Nanobody substitutions against a Bacteroidota oxidoreductase

The target is an NAD(P)-dependent oxidoreductase from Bacteroidota, possibly a single domain of the protein.

Target sequence: MKLIIFGSTGKVGEHLTHQALLAGHYVTAFTRNPEKITSDHHFLKTVTGDIWDYESVKNAISGNDVVFCTIGAGRKGVVRAATTWNIVKAMKELNVNRFICQTSLGCGESWGNLNFFWKRIMFGWYLKEAIKDHNNQERIVFESDLNWTIVRPSAFTNGLLTNSFRVNFGPDDRQLKLKISKQDVAYFMLSQINNPEFNRKAISISC

Starting nanobody: EVQLVESGGGVVQPGGSLRLSCVASRITSRLFIMAWYRQTPGNQRDWLATIISDGDAYYADSVKGRFTVSRDNAKNTVYLQMNSLRPEDTALYYCRDNVNDYWGQGTLVTVSS

The two are predicted to dock like this:
Amino acid sequence: MKLIIFGSTGKVGEHLTHQALLAGHYVTAFTRNPEKITSDHHFLKTVTGDIWDYESVKNAISGNDVVFCTIGAGRKGVVRAATTWNIVKAMKELNVNRFICQTSLGCGESWGNLNFFWKRIMFGWYLKEAIKDHNNQERIVFESDLNWTIVRPSAFTNGLLTNSFRVNFGPDDRQLKLKISKQDVAYFMLSQINNPEFNRKAISISC
Amino acid sequence: EVQLVESGGGVVQPGGSLRLSCVASRITSRLFIMAWYRQTPGNQRDWLATIISDGDAYYADSVKGRFTVSRDNAKNTVYLQMNSLRPEDTALYYCRDNVNDYWGQGTLVTVSS
């Protein structure tokens, strides 16, 4: 399939790009800094552009089957929602309907899965603006008429690809490790390309 | 419904400065994504700069350091301050509201001796 990945040089995005190429997909890596893409895989297409240049985003999405958003913004509170708006709007104009968007465990009802440290210290103070931004990002996606899947991963680790993590657990589940490797997040996101079970659903994942 | 009105274009000598304004008829609420583009005859529109809700600004490499985008929320206005202008900056300059999908009419900037 033809995939475009926003955030392809980021934490999850680099693994997603690598795994998608190994699976035989054609991958468009949209980046302002093409020199940071070190792969020379013949199915990899690098498009130089800026996420804030709306026309460039629209041109890059054109002709792709699936759009991934793995954009991170650290502690910033607006960037994720604003970039997601541009992506969703461009997808609607081009009639590209499959959208797989990474957010965060703690969004919406998944707040219930978090322990005291995550609720009070991380999302109550240190990452307060980031979790607010992820919730706003999800609202933009929810309000779209796209064929979307939202993936809500817990905190990232540098671990191996294990495919051994919990999926779609209820908001009352408190027996989670609240950690997941970036490779497992990428693997799960890639496996959603043709999974109708999670169409228009937000799916939590964690070990 | 948002309407965008650009102004501030004109003729200026190389090395000069201009400030463009883009006035919106109403403010969109929480999500604000406003951009500046320019176009020369026979070419695609070139992205120059974007400003978002929290005041963060992002620039194309071709104008970084010379152009500054800013916002006055009280006046529903976005500005493009253009310094150290060169003849190749001669173009029709547009603002765009990405949230409401509006373009302004454009304002002409001519840089010549």

The target's site combines helical residues, including Tyr54, Val79, Ala81, Ala82, Trp85, Asn86, Lys89 and Glu93, with loop residues Arg32, Asp50, Trp52, Asp53 and Lys76 through Val78. Numbering is sequential along each chain, with no antibody scheme. Nothing here has been made or tested; structures and binding effects are all computed. Each mutant is built on the best design so far, and every substitution is in the nanobody.

Mutant 1. With Ser29 to Phe in CDR1 and Tyr58 to Asn in CDR2, the nanobody is predicted to bind worse. Position 29 makes no steady contact either way. Asn58 still meets the target's Trp52, but probably covers it less well than a ring does. The nanobody's Tyr59 also loses its backbone hydrogen bond to the target's Arg32. The starting design stays.

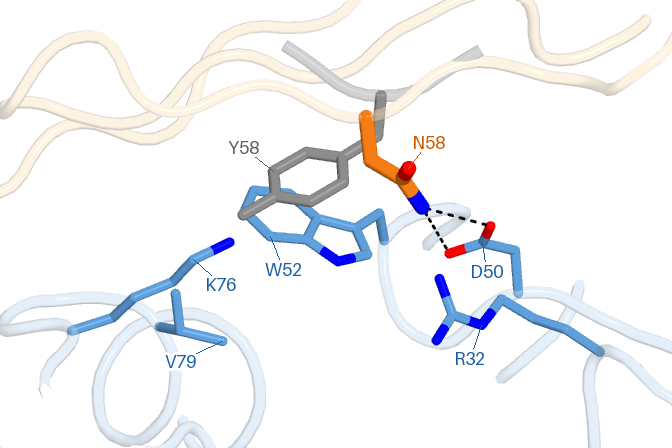
Tyr58 to Asn near the target's Trp52 and Arg32, with the old side chain gray, the new one orange and target residues blue. Only one of the repeated predictions is pictured each time, with dashes for its possible hydrogen bonds; the text goes by what most predictions agree on, which may be fewer bonds.

Mutant 2. Ser53 to Gly with Asp56 to Tyr, both in CDR2, gives a far weaker predicted binder with no reliable pose. Ser53 lies against the target's Val78, and Asp56 forms a salt bridge with its Lys76. Glycine may loosen the loop, and tyrosine cannot supply the charge.

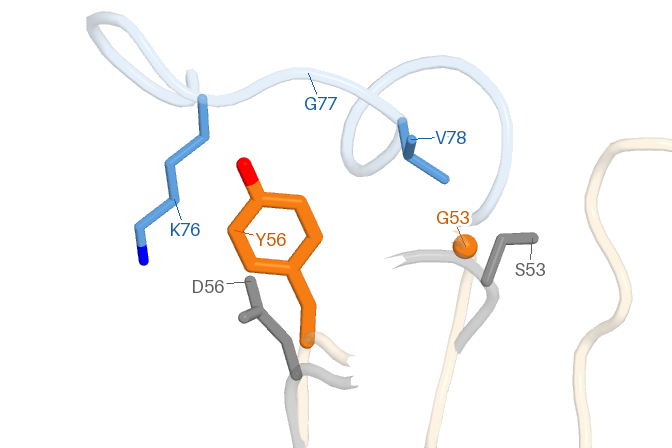
Ser53 to Gly and Asp56 to Tyr beside the target's Lys76, Gly77 and Val78.

Mutant 3. Introducing Thr50 to Trp and Ile52 to Ala into CDR2 sharply lowers predicted affinity and leaves the docking uncertain. Thr50 touches the target's Trp52 and hydrogen-bonds to its backbone, while Ile52 rests on the target's Trp52, Val78 and Val79. The pair plausibly crowds one spot and hollows out the next.

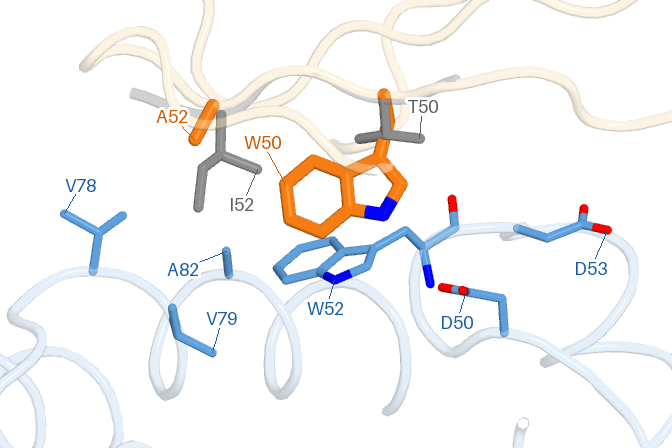
Thr50 to Trp and Ile52 to Ala, overlaid on the earlier pose near the target's Trp52, Val78 and Val79.

Mutant 4. Asp56 to Asn plus Tyr58 to Leu, versus the best design so far: the computed advantage goes heavily to the existing design. No dependable pose emerges. The mutant gives up both the charge facing the target's Lys76 and the ring against its Trp52, and either could matter.

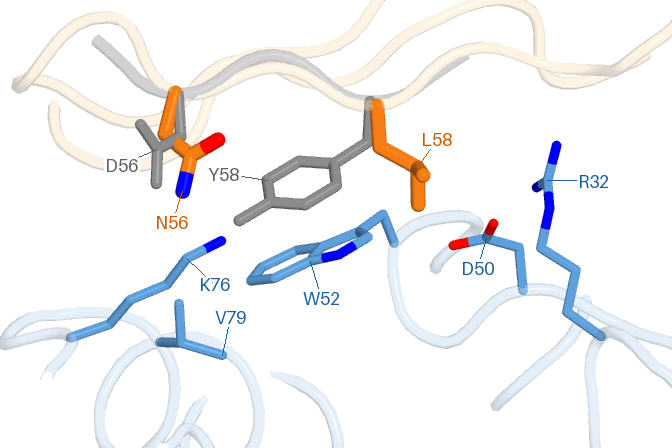
Asp56 to Asn and Tyr58 to Leu, overlaid on the earlier pose near the target's Lys76 and Trp52.

Mutant 5. Thr50 to Ser with Asp54 to His, in CDR2, is expected to render the nanobody far less potent at binding. Its placement is unresolved. Serine keeps a hydroxyl but lacks the methyl that may help Thr50 fit the target's Trp52. Histidine puts a bulkier ring where Asp54 meets the target's Val78.

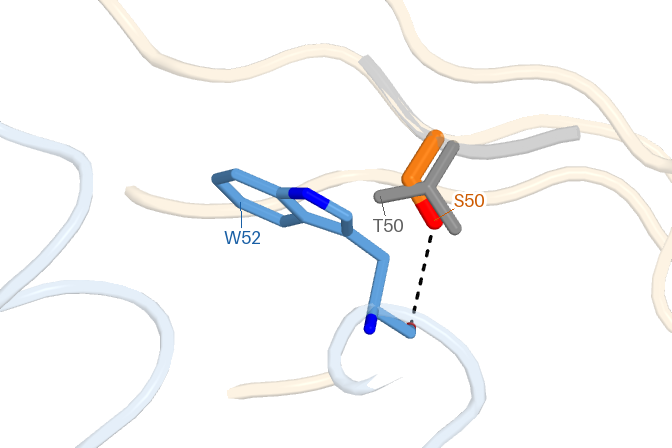
Thr50 to Ser beside the target's Trp52.

Mutant 6. The mutant carrying Asp56 to Leu and, in CDR3, Val99 to Ala looks like a worse binder in the model. Leu56 lies along the target's Lys76 without a salt bridge. Ala99 only grazes the target's Trp85, which valine reaches well. Both losses could contribute.

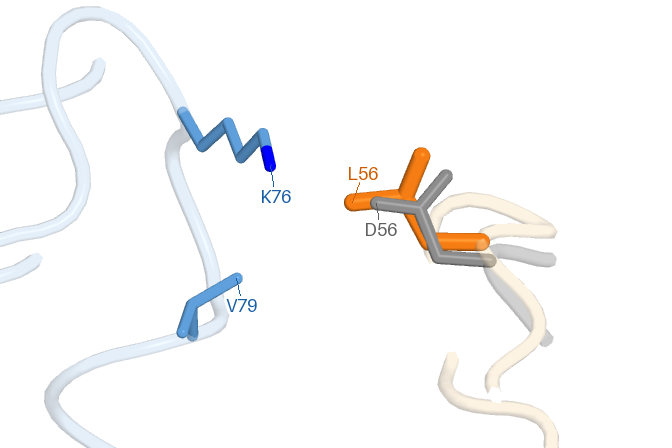
Asp56 to Leu near the target's Lys76 and Val79.

Mutant 7. With Ile52 to Val and, in CDR3, Asn100 to Arg, the nanobody is predicted to bind far worse and finds no convincing pose. Valine may underfill the space between the target's Trp52, Val78 and Val79. Asn100 has no steady contact, but arginine adds bulk and charge, so the cause is open.

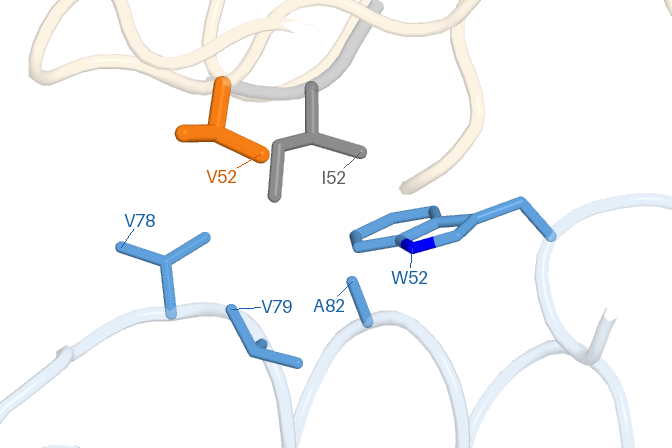
Ile52 to Val among the target's Trp52, Val78, Val79 and Ala82.

Mutant 8. Arg96 to Ile with Val99 to Pro, both in CDR3, gives a weaker predicted binder. Position 96 loses its faint touch on the target's Tyr54, and position 99 leaves the target's Trp85. The nanobody's Leu31 also slips off the target's Ala82 and Trp85, and Thr50 loses its hydrogen bond. Proline may be reshaping the loop.

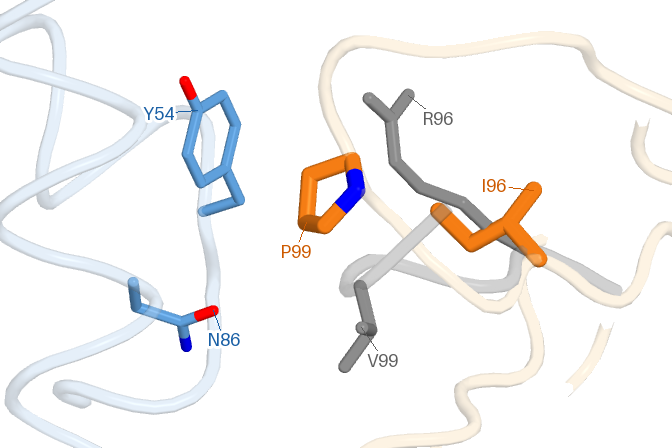
Arg96 to Ile and Val99 to Pro near the target's Tyr54 and Asn86, with the old binder overlaid on the new pose.

Mutant 9. Introducing Arg30 to Ser in CDR1 and Asp101 to Ser in CDR3 raises predicted affinity. Position 30 has no steady contact before or after. Ser101 trades a salt bridge with the target's Lys89 for a hydrogen bond, and removes a negative charge near its Glu93. CDR1 also shifts: Leu31 leaves the target's Ala82 and Trp85, while Phe32 settles on its Ala81 and Ala82. Neither substitution can take sole credit. Both carry forward in the new best design so far.

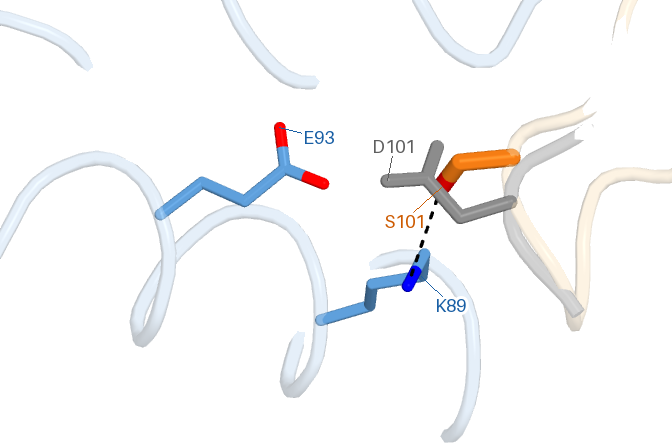
Asp101 to Ser beside the target's Lys89 and Glu93.

Mutant 10. Thr50 to Ser plus Tyr58 to Ser, versus the best design so far: the prediction strongly favors the existing design, and the mutant has no trustworthy pose. Both original side chains rest on the target's Trp52, so shrinking them together probably leaves its ring poorly covered.

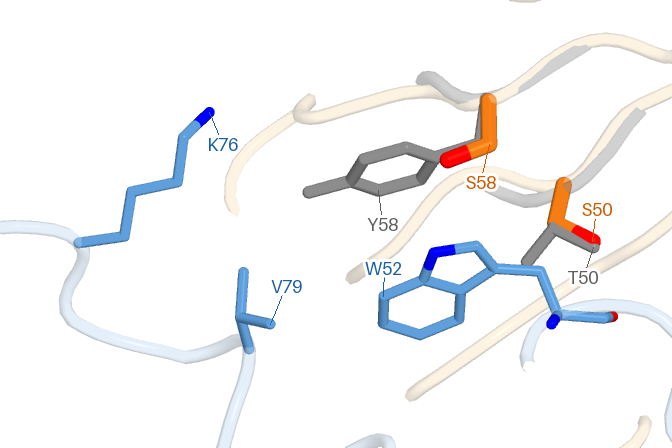
Thr50 to Ser and Tyr58 to Ser, overlaid on the earlier pose near the target's Trp52.

Mutant 11. Tyr58 to Phe with Ser101 to Asp is expected to render the nanobody more potent at binding. Phe58 keeps a ring on the target's Trp52, suggesting the hydroxyl is dispensable. Asp101 restores the salt bridge to the target's Lys89, despite the nearby Glu93. The nanobody's Ile52 gains contact with the target's Ala82, and Asn98 hydrogen-bonds to its Asn86. The two substitutions cannot be separated, but Ser101 is evidently not essential. This becomes the best design so far, carrying Ser30 and Phe58.

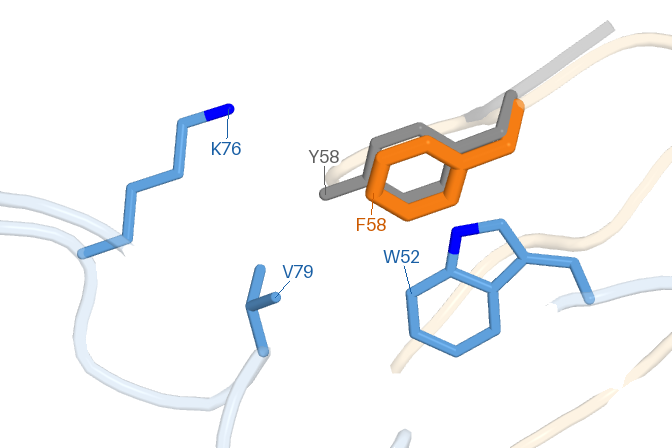
Tyr58 to Phe near the target's Trp52, Lys76 and Val79.

Mutant 12. The mutant with Asp56 to Arg and Asp101 to Thr looks like a worse binder in the model. Arg56 hydrogen-bonds to the backbone of the target's Gly77, but sets a positive charge against its Lys76. Thr101 only brushes the target's Lys89 and Glu93. New hydrogen bonds from framework Tyr37 apparently do not offset the lost salt bridges.

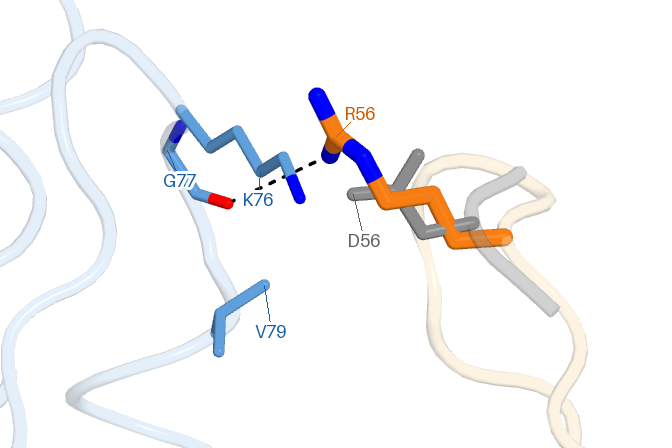
Asp56 to Arg beside the target's Lys76, Gly77 and Val79.

Mutant 13. With Ile33 to Met in CDR1 and Asp54 to Met, the nanobody is predicted to bind far worse. Met33 keeps the target's Ala82 and Trp85 and reaches its Asn86, while Met54 stays on its Val78. However, the nanobody's Phe32 leaves the target's Val78 and Ala81, and Ile52 leaves its Val79. The longer chains may displace their neighbors, a cost that Arg96's new salt bridge to the target's Glu55 does not cover.

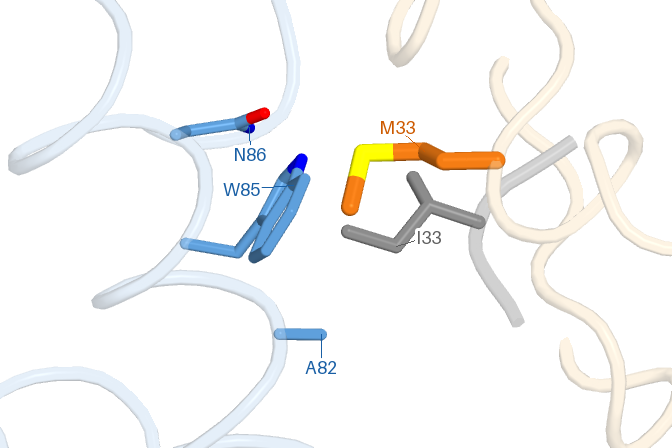
Ile33 to Met near the target's Ala82, Trp85 and Asn86.

Mutant 14. Phe58 to Leu with Val99 to Ile gives a far weaker predicted binder with no settled pose. Leucine is hydrophobic but offers no flat face to the target's Trp52. Isoleucine adds a carbon where valine already meets the target's Trp85 and may crowd it.

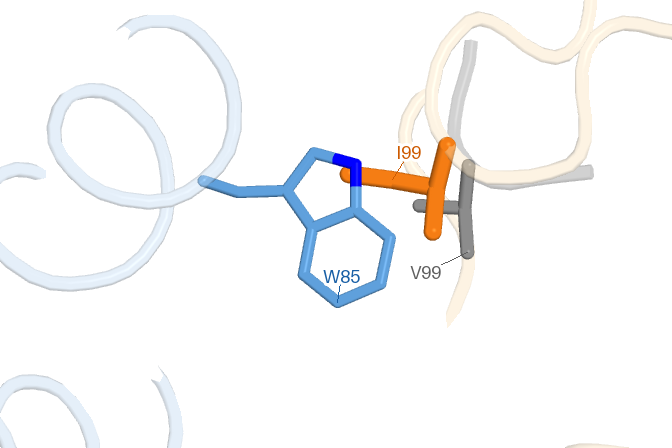
Val99 to Ile, overlaid on the earlier pose beside the target's Trp85.

Mutant 15. Introducing Ile52 to Leu and Asp56 to Asn lowers predicted affinity. Leu52 keeps the contacts with the target's Trp52, Val78, Val79 and Ala82. Asn56 loses the salt bridge and only skims the target's Lys76, making the missing charge the likelier cause.

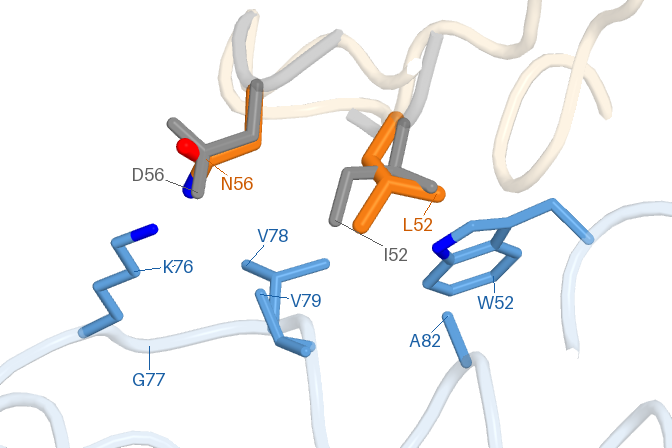
Ile52 to Leu and Asp56 to Asn near the target's Trp52, Lys76, Val78 and Val79.

Mutant 16. Ile33 to Leu plus Asn98 to Leu in CDR3, versus the best design so far: the existing design has a large computed advantage. The mutant cannot be placed with confidence. Leu98 cannot replace asparagine's side-chain hydrogen bonding at the target's Asn86, and Leu33 changes the branching against its Ala82 and Trp85.

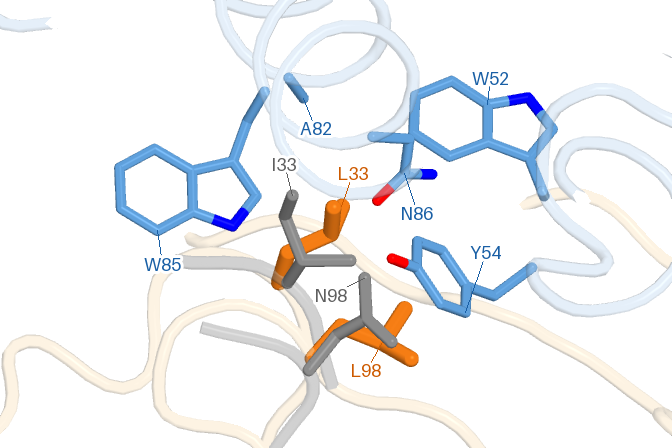
Ile33 to Leu and Asn98 to Leu, overlaid on the earlier pose near the target's Ala82, Trp85 and Asn86.

Mutant 17. Phe32 to Tyr in CDR1 with Asp54 to Glu is expected to render the nanobody far less potent at binding. Tyr32 hydrogen-bonds to the backbone of the target's Ala82 but leaves its Val78 and Ala81. Glu54 stays on the target's Val78, yet Asp56 loses its salt bridge and Ile52 leaves the target's Val79. These small enlargements seem to unseat both loops.

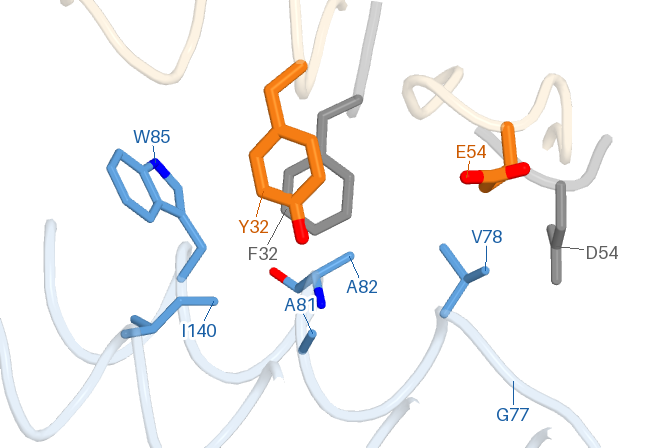
Phe32 to Tyr and Asp54 to Glu near the target's Val78, Ala81, Ala82 and Trp85.

Mutant 18. The mutant with Phe58 to Val and Val99 to Ile looks like a far worse binder in the model, with no credible pose. Valine offers the target's Trp52 even less surface than leucine. Ile99, facing the target's Trp85, is shared with mutant 14, so the missing ring may not be the whole explanation.

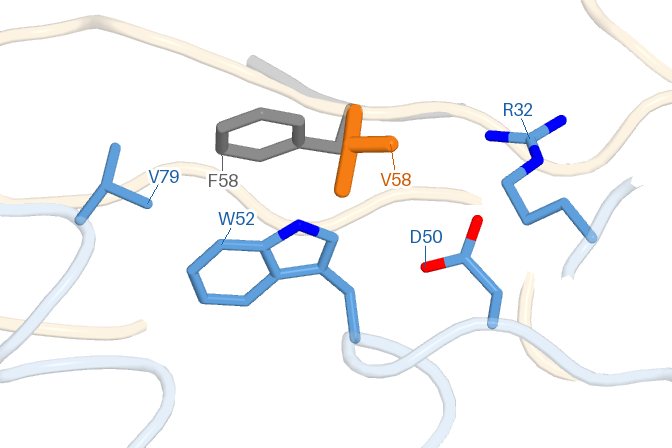
Phe58 to Val, overlaid on the earlier pose near the target's Trp52, Arg32 and Asp50.

The best design overall is mutant 11, which differs from the start by Arg30 to Ser and Tyr58 to Phe. It is predicted to bind far better than the starting nanobody, and its modelled interface is moderately confident.

Final sequence: EVQLVESGGGVVQPGGSLRLSCVASRITSSLFIMAWYRQTPGNQRDWLATIISDGDAFYADSVKGRFTVSRDNAKNTVYLQMNSLRPEDTALYYCRDNVNDYWGQGTLVTVSS

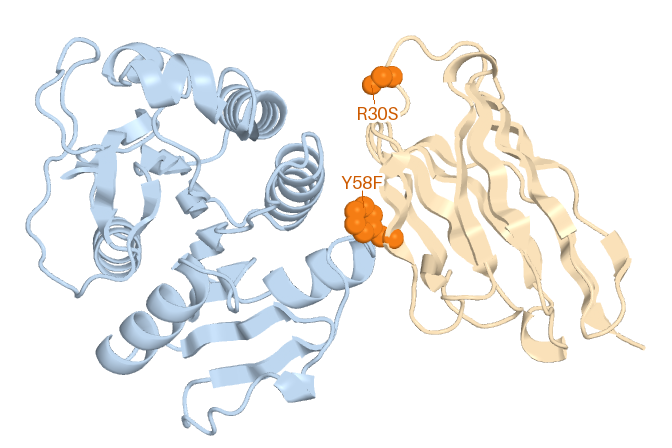
The final complex, target pale blue and nanobody pale orange, with side chains that differ from the start as orange spheres.

The predictions favor close-fitting cover for the target's exposed tryptophans, though paired substitutions make each single preference an inference. The target's Trp52 is met by the nanobody's framework Trp47, Thr50, Ile52 and an aromatic ring at 58, with phenylalanine in the best design. The target's stretch from Val78 to Trp85 suits hydrophobic side chains of particular shapes: Phe32, Ile33, Ile52 and Val99. Serine is favored at 30, although it makes no steady contact.

Around this core, the predictions favor Asp56 opposite the target's Lys76 and Asn98 at its Asn86. Framework Asp61 pairs with the target's Arg32 and is never varied. Position 101 appears more flexible, since both aspartate and serine engage the target's Lys89 in improved designs.

The predictions argue against removing the charge at 56 or the ring at 58, resizing 50, shrinking 52, enlarging 54, or reshaping 32, 33 and 99. A new hydrogen bond or salt bridge is a poor trade when it comes with the loss of existing packing.